Designing a minibinder against a UspA family protein

An exposed strand edge offers backbone groups for hydrogen bonding, while the nonpolar side chains and charged groups around it make different demands on a partner. A binder must accommodate all of them in a single pose. That is the problem at this site on the target, a nucleotide-binding protein of the UspA family from Nitrosocosmicus. Every structure and binding effect described here is computed rather than measured.

Target sequence: MNSRILTPVDGSENSMRSLDHASFLSSKLDSKLTILYVLEIPPFVYIQSQKLVNSIMSELEKEAKTILENAVNSTKKYDLEPETIFLEGQNVGSIIIDYIEKNNFDYVTIGSRGRGKFKHAILGSVSHRVLHHSKIPVLVVK

Starting minibinder, 65 residues: MEVLERSRIRVPPALAPAVLLALMRLALAVRHSEENKGKTMHIIYYYDEDDDDGDVVFDVSLVRQ

Predicted starting complex, target first:
Amino acid sequence: MNSRILTPVDGSENSMRSLDHASFLSSKLDSKLTILYVLEIPPFVYIQSQKLVNSIMSELEKEAKTILENAVNSTKKYDLEPETIFLEGQNVGSIIIDYIEKNNFDYVTIGSRGRGKFKHAILGSVSHRVLHHSKIPVLVVK
Amino acid sequence: MEVLERSRIRVPPALAPAVLLALMRLALAVRHSEENKGKTMHIIYYYDEDDDDGDVVFDVSLVRQ
Repeated sequence: MNSRILTPVDGSENSMRSLDHASFLSSKLDSKLTILYVLEIPPFVYIQSQKLVNSIMSELEKEAKTILENAVNSTKKYDLEPETIFLEGQNVGSIIIDYIEKNNFDYVTIGSRGRGKFKHAILGSVSHRVLHHSKIPVLVVK
Repeated sequence: MEVLERSRIRVPPALAPAVLLALMRLALAVRHSEENKGKTMHIIYYYDEDDDDGDVVFDVSLVRQ
């Protein structure tokens, strides 16, 4: 029975380092790797145009697809065929925890920070929430 | 979340892959252990900024949710 690894990515250098460690572990442990991208829905409460909202979401989804493609390509040096999952929502950490609980993962590997975080930040809000709520092993890569 | 045990492991970068693999095997063993039911290992992996040798640090916690 192969263990299952979840690795959330957001395109940041830190998340891609986390994915590289997850890919290494997947190869050595004969685990099934799942790469997850969660698109955080912006707060559109101040935008009156639905056409503008749709255009913004379309561009964000296009970026997400590119990030997932690059992530999959980075795993090829380990001869992996990862599964990719795309989710959308407003609380990324909670979405990740909920997905872990509903899908029987054995461990999760996550970067300590997301996009735009300062080098000296302890943990970003997503990694902090995952670390404090996960019922499965968490590897945090700084 | 309640931290039951915490350890810090410092190794040269050349040993980091082997140690990471060993720690993850242990984390999975704990997950499947009836003796450790309800407990989970968490691992934080980083370089120690204050260490001139560039060692890797694994901050390992056993927690109960």

The binder's second strand pairs with the target strand around Val138 to Val141, and its first helix lies across target His21, Phe24, Leu25, Leu29 and Tyr107. Each variant is made from, and compared with, the best design so far, called the parent.

The first variant is L28N+Y45W. Binder Leu28, on the helix, rests against target Asp106 and Tyr107, while binder Tyr45, on the strand, touches target His21 and Val141. This variant is predicted to bind more weakly than the parent. The asparagine loses Asp106 and the tryptophan loses Val141, although its backbone pairing survives. Poorer packing may be responsible, but neither change can be singled out.

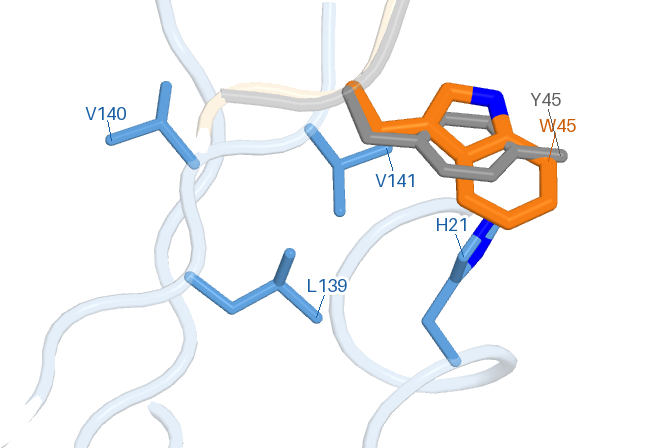
Y45W beside target His21, Leu139, Val140 and Val141, with the old side chain gray, the new one orange and target residues blue. In every panel, a dashed line is a polar contact in that particular model; only those that persist from model to model count as bonds in the text.

R25L replaces a binder helix arginine that lies against target Leu29. The change is predicted to improve affinity, and this variant becomes the parent. The leucine touches the same residue, so the likely benefit is a better chemical match, with a nonpolar side chain replacing a charged one beside a hydrocarbon surface.

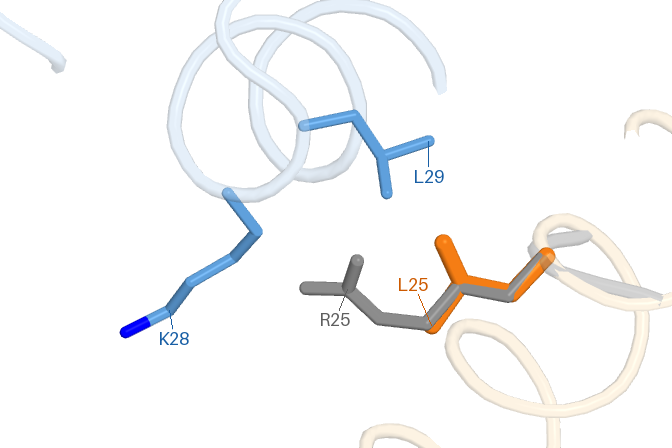
R25L beside target Lys28 and Leu29.

H42Y+I43E alters the binder strand. His42 hydrogen-bonds to the backbone of target Leu131 and Val138, while Ile43 pairs with target Val138 and Val140 and covers Leu139. Modelled binding after these changes is far weaker. Both new residues only graze Val138, and their hydrogen bonds are gone. A larger ring, a charge facing leucine, or both may disrupt the pairing.

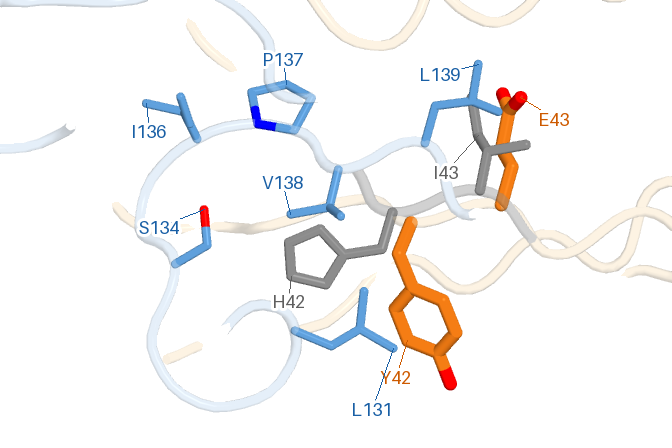
H42Y+I43E near target Leu131, Pro137, Val138 and Leu139.

In P17R+Y45H, the helix proline being replaced touches target Phe24, and the strand tyrosine touches target His21. Incorporating the pair is expected to boost affinity, and both changes are carried forward. Binder Arg17 keeps the Phe24 contact and adds a salt bridge to target Asp20 and a hydrogen bond to His21. Binder His45 preserves the tyrosine's contacts. The new polar bonds are a plausible explanation, though the changes are not tested separately.

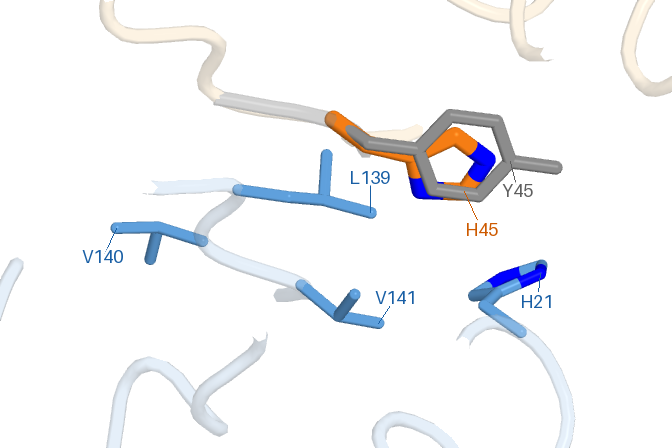
Y45H beside target His21, Val140 and Val141.

L25R restores arginine where the binder leucine meets target Leu29. This variant is expected to show weaker binding than the parent. Arginine still reaches Leu29, which again suggests that the chemistry of a contact matters as well as its presence.

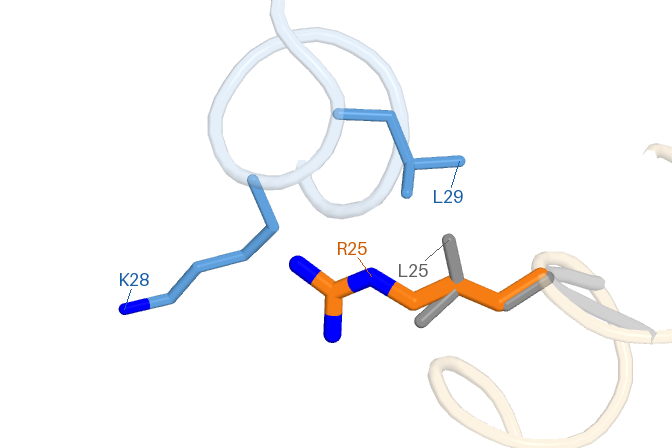
L25R beside target Lys28 and Leu29.

M24E changes a binder helix methionine nestled against target Leu25 and Tyr107. It greatly weakens predicted affinity. Glutamate keeps both neighbours and even hydrogen-bonds to Tyr107, but that bond probably cannot repay the cost of stripping water from a carboxylate in nonpolar surroundings.

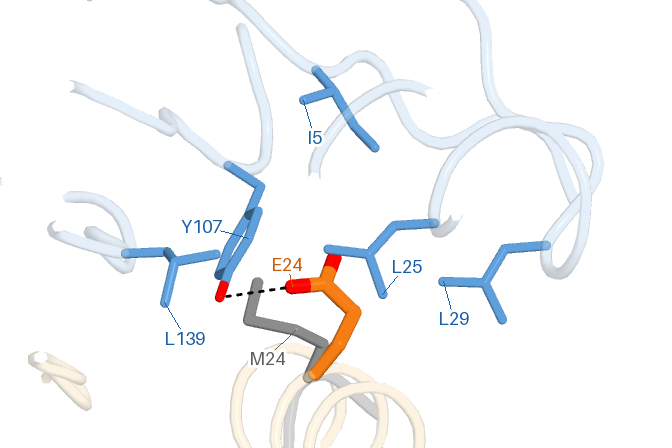
M24E among target Leu25, Leu29, Tyr107 and Leu139.

L28G removes the binder side chain that leans on target Asp106 and Tyr107. Computed binding is about the same, and the parent stays. Glycine scarcely reaches Tyr107, and binder Arg31 and His42 lose hydrogen bonds to the target backbone. However, binder Met24 gains a backbone hydrogen bond to Tyr107 and contact with target Leu139, which may compensate.

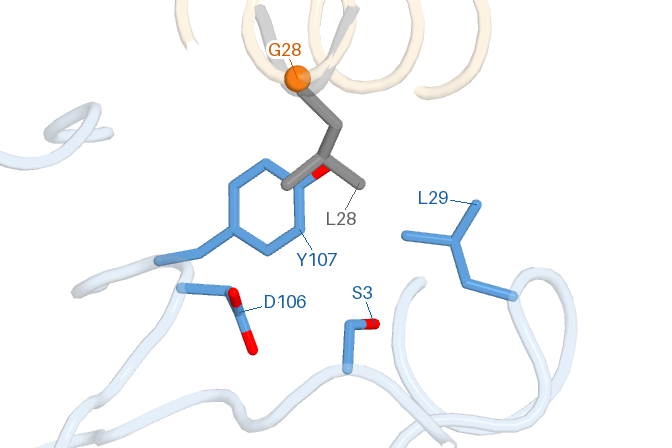
L28G near target Asp106 and Tyr107.

R31E reverses the charge of a binder helix residue that forms a salt bridge with target Asp106 and hydrogen-bonds to the backbone of target Phe105. Incorporating it is expected to reduce affinity. Glutamate loses both interactions and lies against target Pro137. It cannot donate the hydrogen bond, and Asp106 probably repels it.

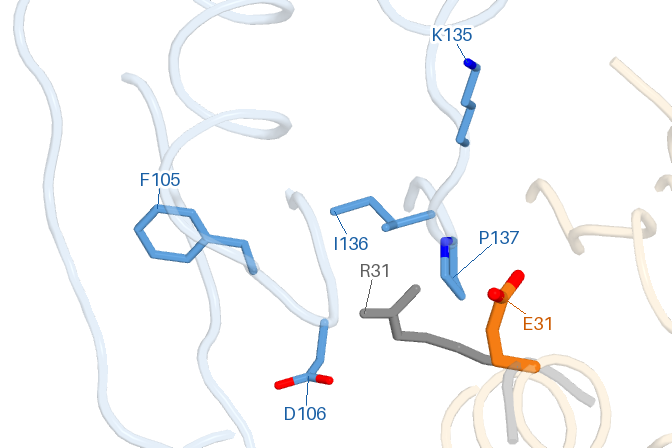
R31E near target Phe105, Asp106 and Pro137.

Q65L changes the binder's terminal glutamine, which hydrogen-bonds to the backbone of target His132 and Ser134. It leaves predicted affinity essentially as is, and is not kept. Leucine gives up those bonds and rests on target Ser134 and Lys135, while the contacts of binder Thr40 rearrange. Hydrogen bonds at a mobile chain end may be worth little.

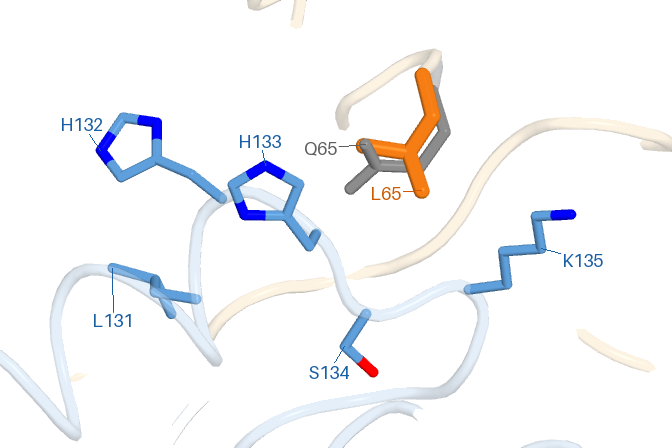
Q65L near target His132, Ser134 and Lys135.

L28E puts an acid in place of the binder leucine touching target Asp106 and Tyr107. Modelled binding is much weaker. Glutamate hydrogen-bonds to Tyr107 but leaves Asp106, and binder Arg31 loses its bond to target Phe105. Since glycine is tolerated here, negative charge near Asp106 is a likelier cause than the missing leucine.

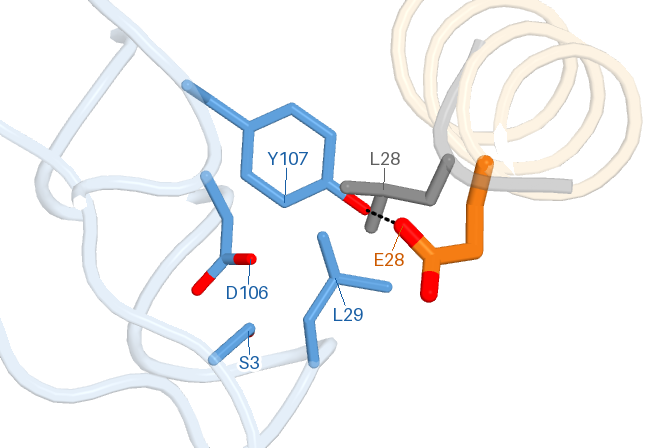
L28E near target Asp106 and Tyr107.

L25R+H45S replaces the binder leucine on target Leu29 and the binder histidine on target His21. The variant is predicted to bind less well than the parent. Serine keeps the backbone pairing but no longer reaches His21, and binder Arg17 also loses its bond to that residue. L25R alone is similarly unfavorable, so the serine's own cost is unclear.

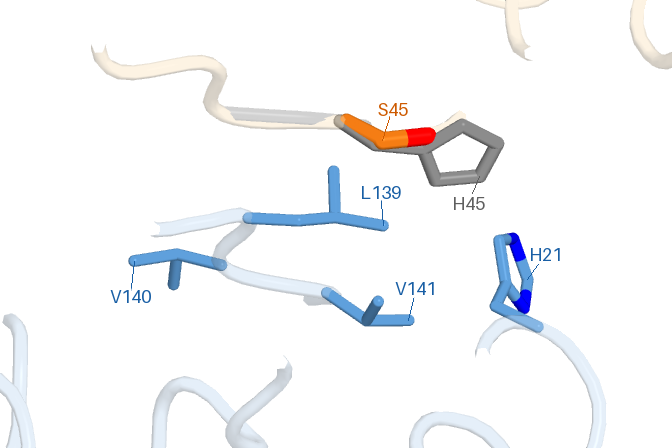
H45S beside target His21, Val140 and Val141.

L20A+L21M changes adjacent helix leucines. Binder Leu20 sits among target His21, Leu25 and Leu139, and binder Leu21 meets target Lys28 and Leu29. The pair sharply weakens computed affinity. Alanine only brushes His21 and Leu25 of the target, while methionine trades target Leu29 for Leu25. A cavity left by alanine is a reasonable inference, though methionine may contribute.

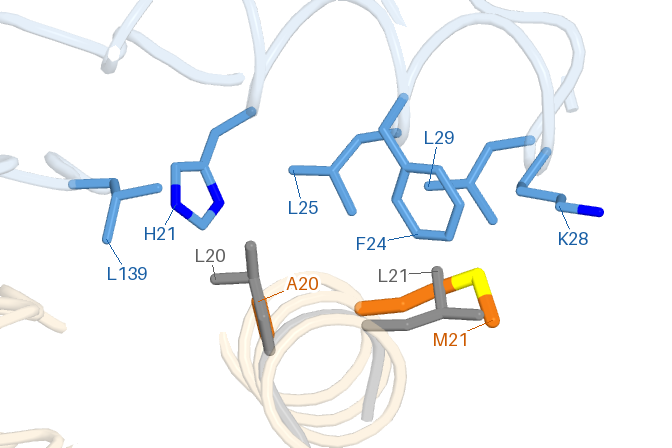
L20A+L21M among target His21, Leu25, Lys28, Leu29 and Leu139.

M24Q puts a neutral amide where the binder methionine meets target Leu25 and Tyr107. Predicted binding is far weaker. Glutamine keeps these contacts, adds target Leu29 and hydrogen-bonds to Tyr107. Taken with M24E, this suggests that burying a polar group here is costly even without a charge.

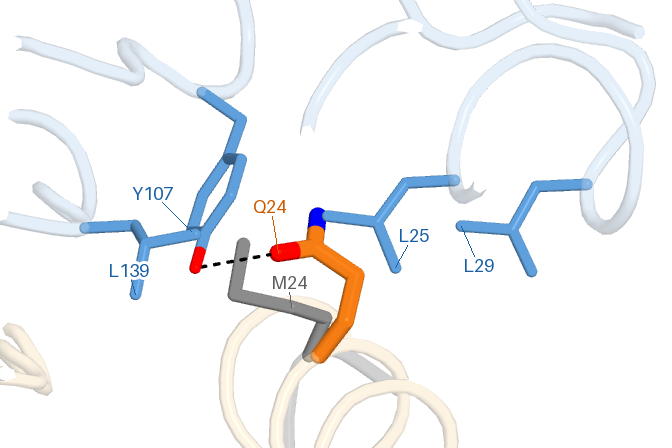
M24Q among target Leu25, Leu29, Tyr107 and Leu139.

R17G+L25R removes the binder arginine that engages target Asp20, His21 and Phe24, and replaces the leucine on target Leu29. Incorporating both is expected to reduce affinity greatly. Glycine retains only a glancing contact with Phe24. The loss exceeds that of L25R alone, implying that Arg17 matters, although glycine may also loosen the helix.

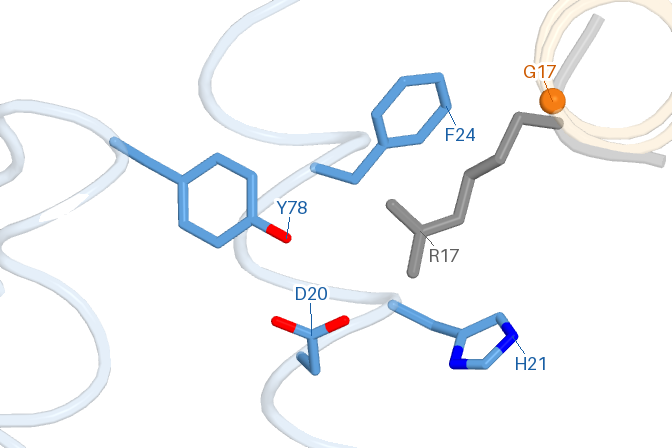
R17G near target Asp20, His21 and Phe24.

R31Y+I43D replaces the binder arginine bridging to target Asp106 and the strand isoleucine covering target Leu139. This variant is predicted to bind far more weakly than the parent. No reliable bound arrangement emerges, so there are no new contacts to interpret. A lost salt bridge and a charge facing leucine are both possible causes.

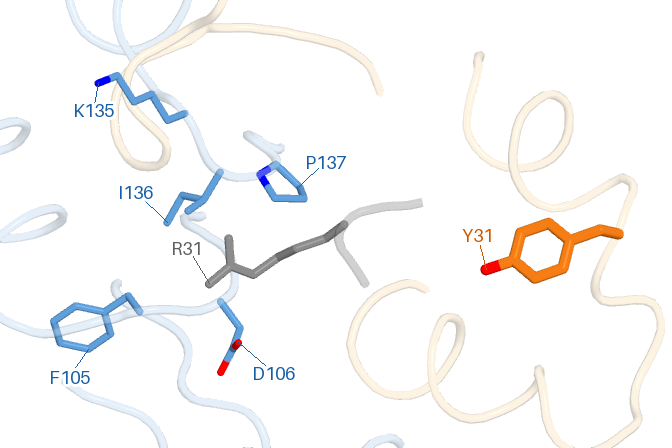
R31Y, laid onto the parent's pose, near target Phe105, Asp106 and Pro137.

I43K changes only that isoleucine, which pairs with target Val138 and Val140 as it covers Leu139. It severely weakens predicted affinity. Lysine makes just a faint contact with Val138, and the backbone bonds at this position vanish. A nonpolar, strand-favoring side chain apparently helps hold the backbone in place.

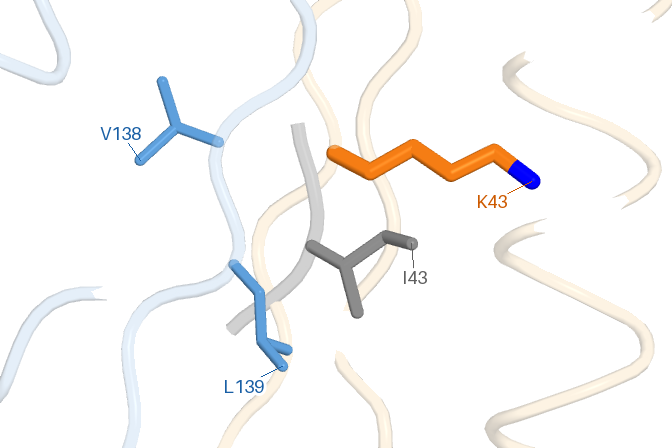
I43K beside target Val138 and Leu139.

A27I enlarges a binder helix alanine that faces target Pro137. Computed binding is much weaker. Isoleucine still touches Pro137, but binder Arg17, Leu28 and Thr40 all lose interactions. The space is probably tight, so that extra bulk shifts the binder.

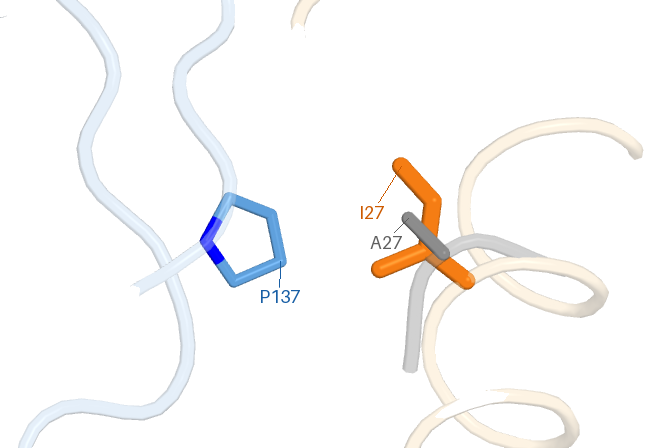
A27I beside target Pro137.

L20W+H42S replaces the binder leucine among target His21, Leu25 and Leu139, and the binder histidine bonded to target Leu131 and Val138. Incorporating the pair is expected to reduce affinity greatly. The variant cannot be placed on the target with confidence, so crowding by tryptophan and loss of the histidine's bonds remain conjectures.

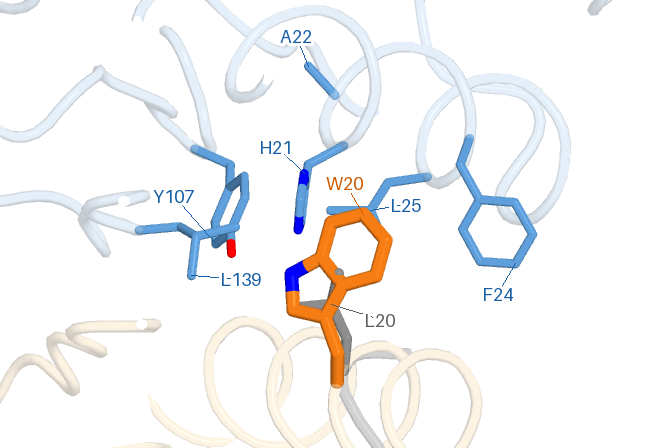
L20W among target His21, Phe24, Leu25 and Leu139.

L28F puts an aromatic ring where the binder leucine meets target Asp106 and Tyr107. The variant is expected to bind on par with the parent, which is retained. Phenylalanine additionally reaches target Met1 and Ser3, but binder Arg17, Arg31 and His42 lose hydrogen bonds. These effects may cancel.

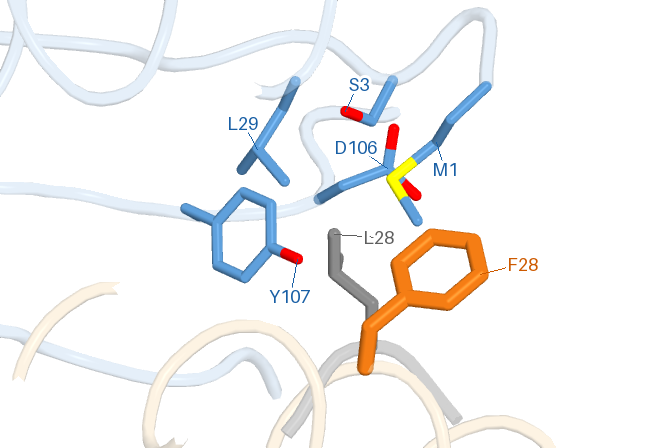
L28F near target Met1, Ser3, Asp106 and Tyr107.

The best design overall carries P17R+R25L+Y45H. It is predicted to bind far better than the starting design, and its interface is modelled with confidence.

Final sequence: MEVLERSRIRVPPALARAVLLALMLLALAVRHSEENKGKTMHIIHYYDEDDDDGDVVFDVSLVRQ

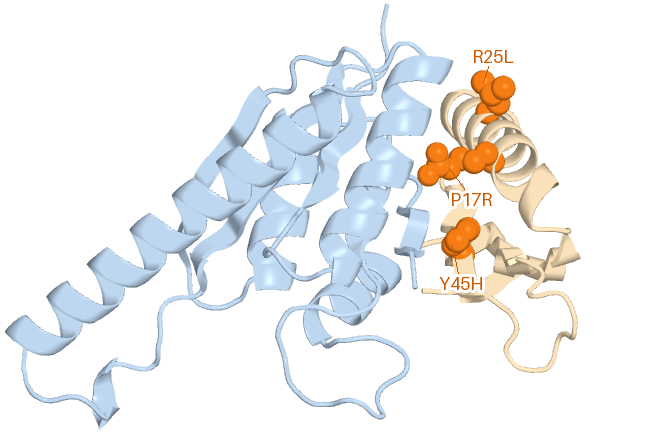
The final complex, with the target pale blue, the binder pale orange and the side chains that differ from the start as orange spheres.

For this target, the predictions favor a paired strand beside a helix with a closely fitting nonpolar face. On the binder strand, that means nonpolar Ile43 over target Leu139, probably supported by the hydrogen bonds of His42, while position 45 keeps its backbone pairing with several side chains. On the binder helix, it means nonpolar Met24 and Leu25, a small residue at position 27 and probably leucines at 20 and 21, though those are changed only in combination. Around this core, the predictions favor binder arginines at 17 and 31, facing target Asp20 and Asp106.

Binder position 65 accepts leucine, and position 28 accepts both glycine and phenylalanine, without predicted gain. The changes to avoid in the binder are charge at 43, polar groups at 24, arginine at 25, bulk at 27 and acids at 28 or 31. An added hydrogen bond is unlikely to help if it requires burying a polar group in the nonpolar core.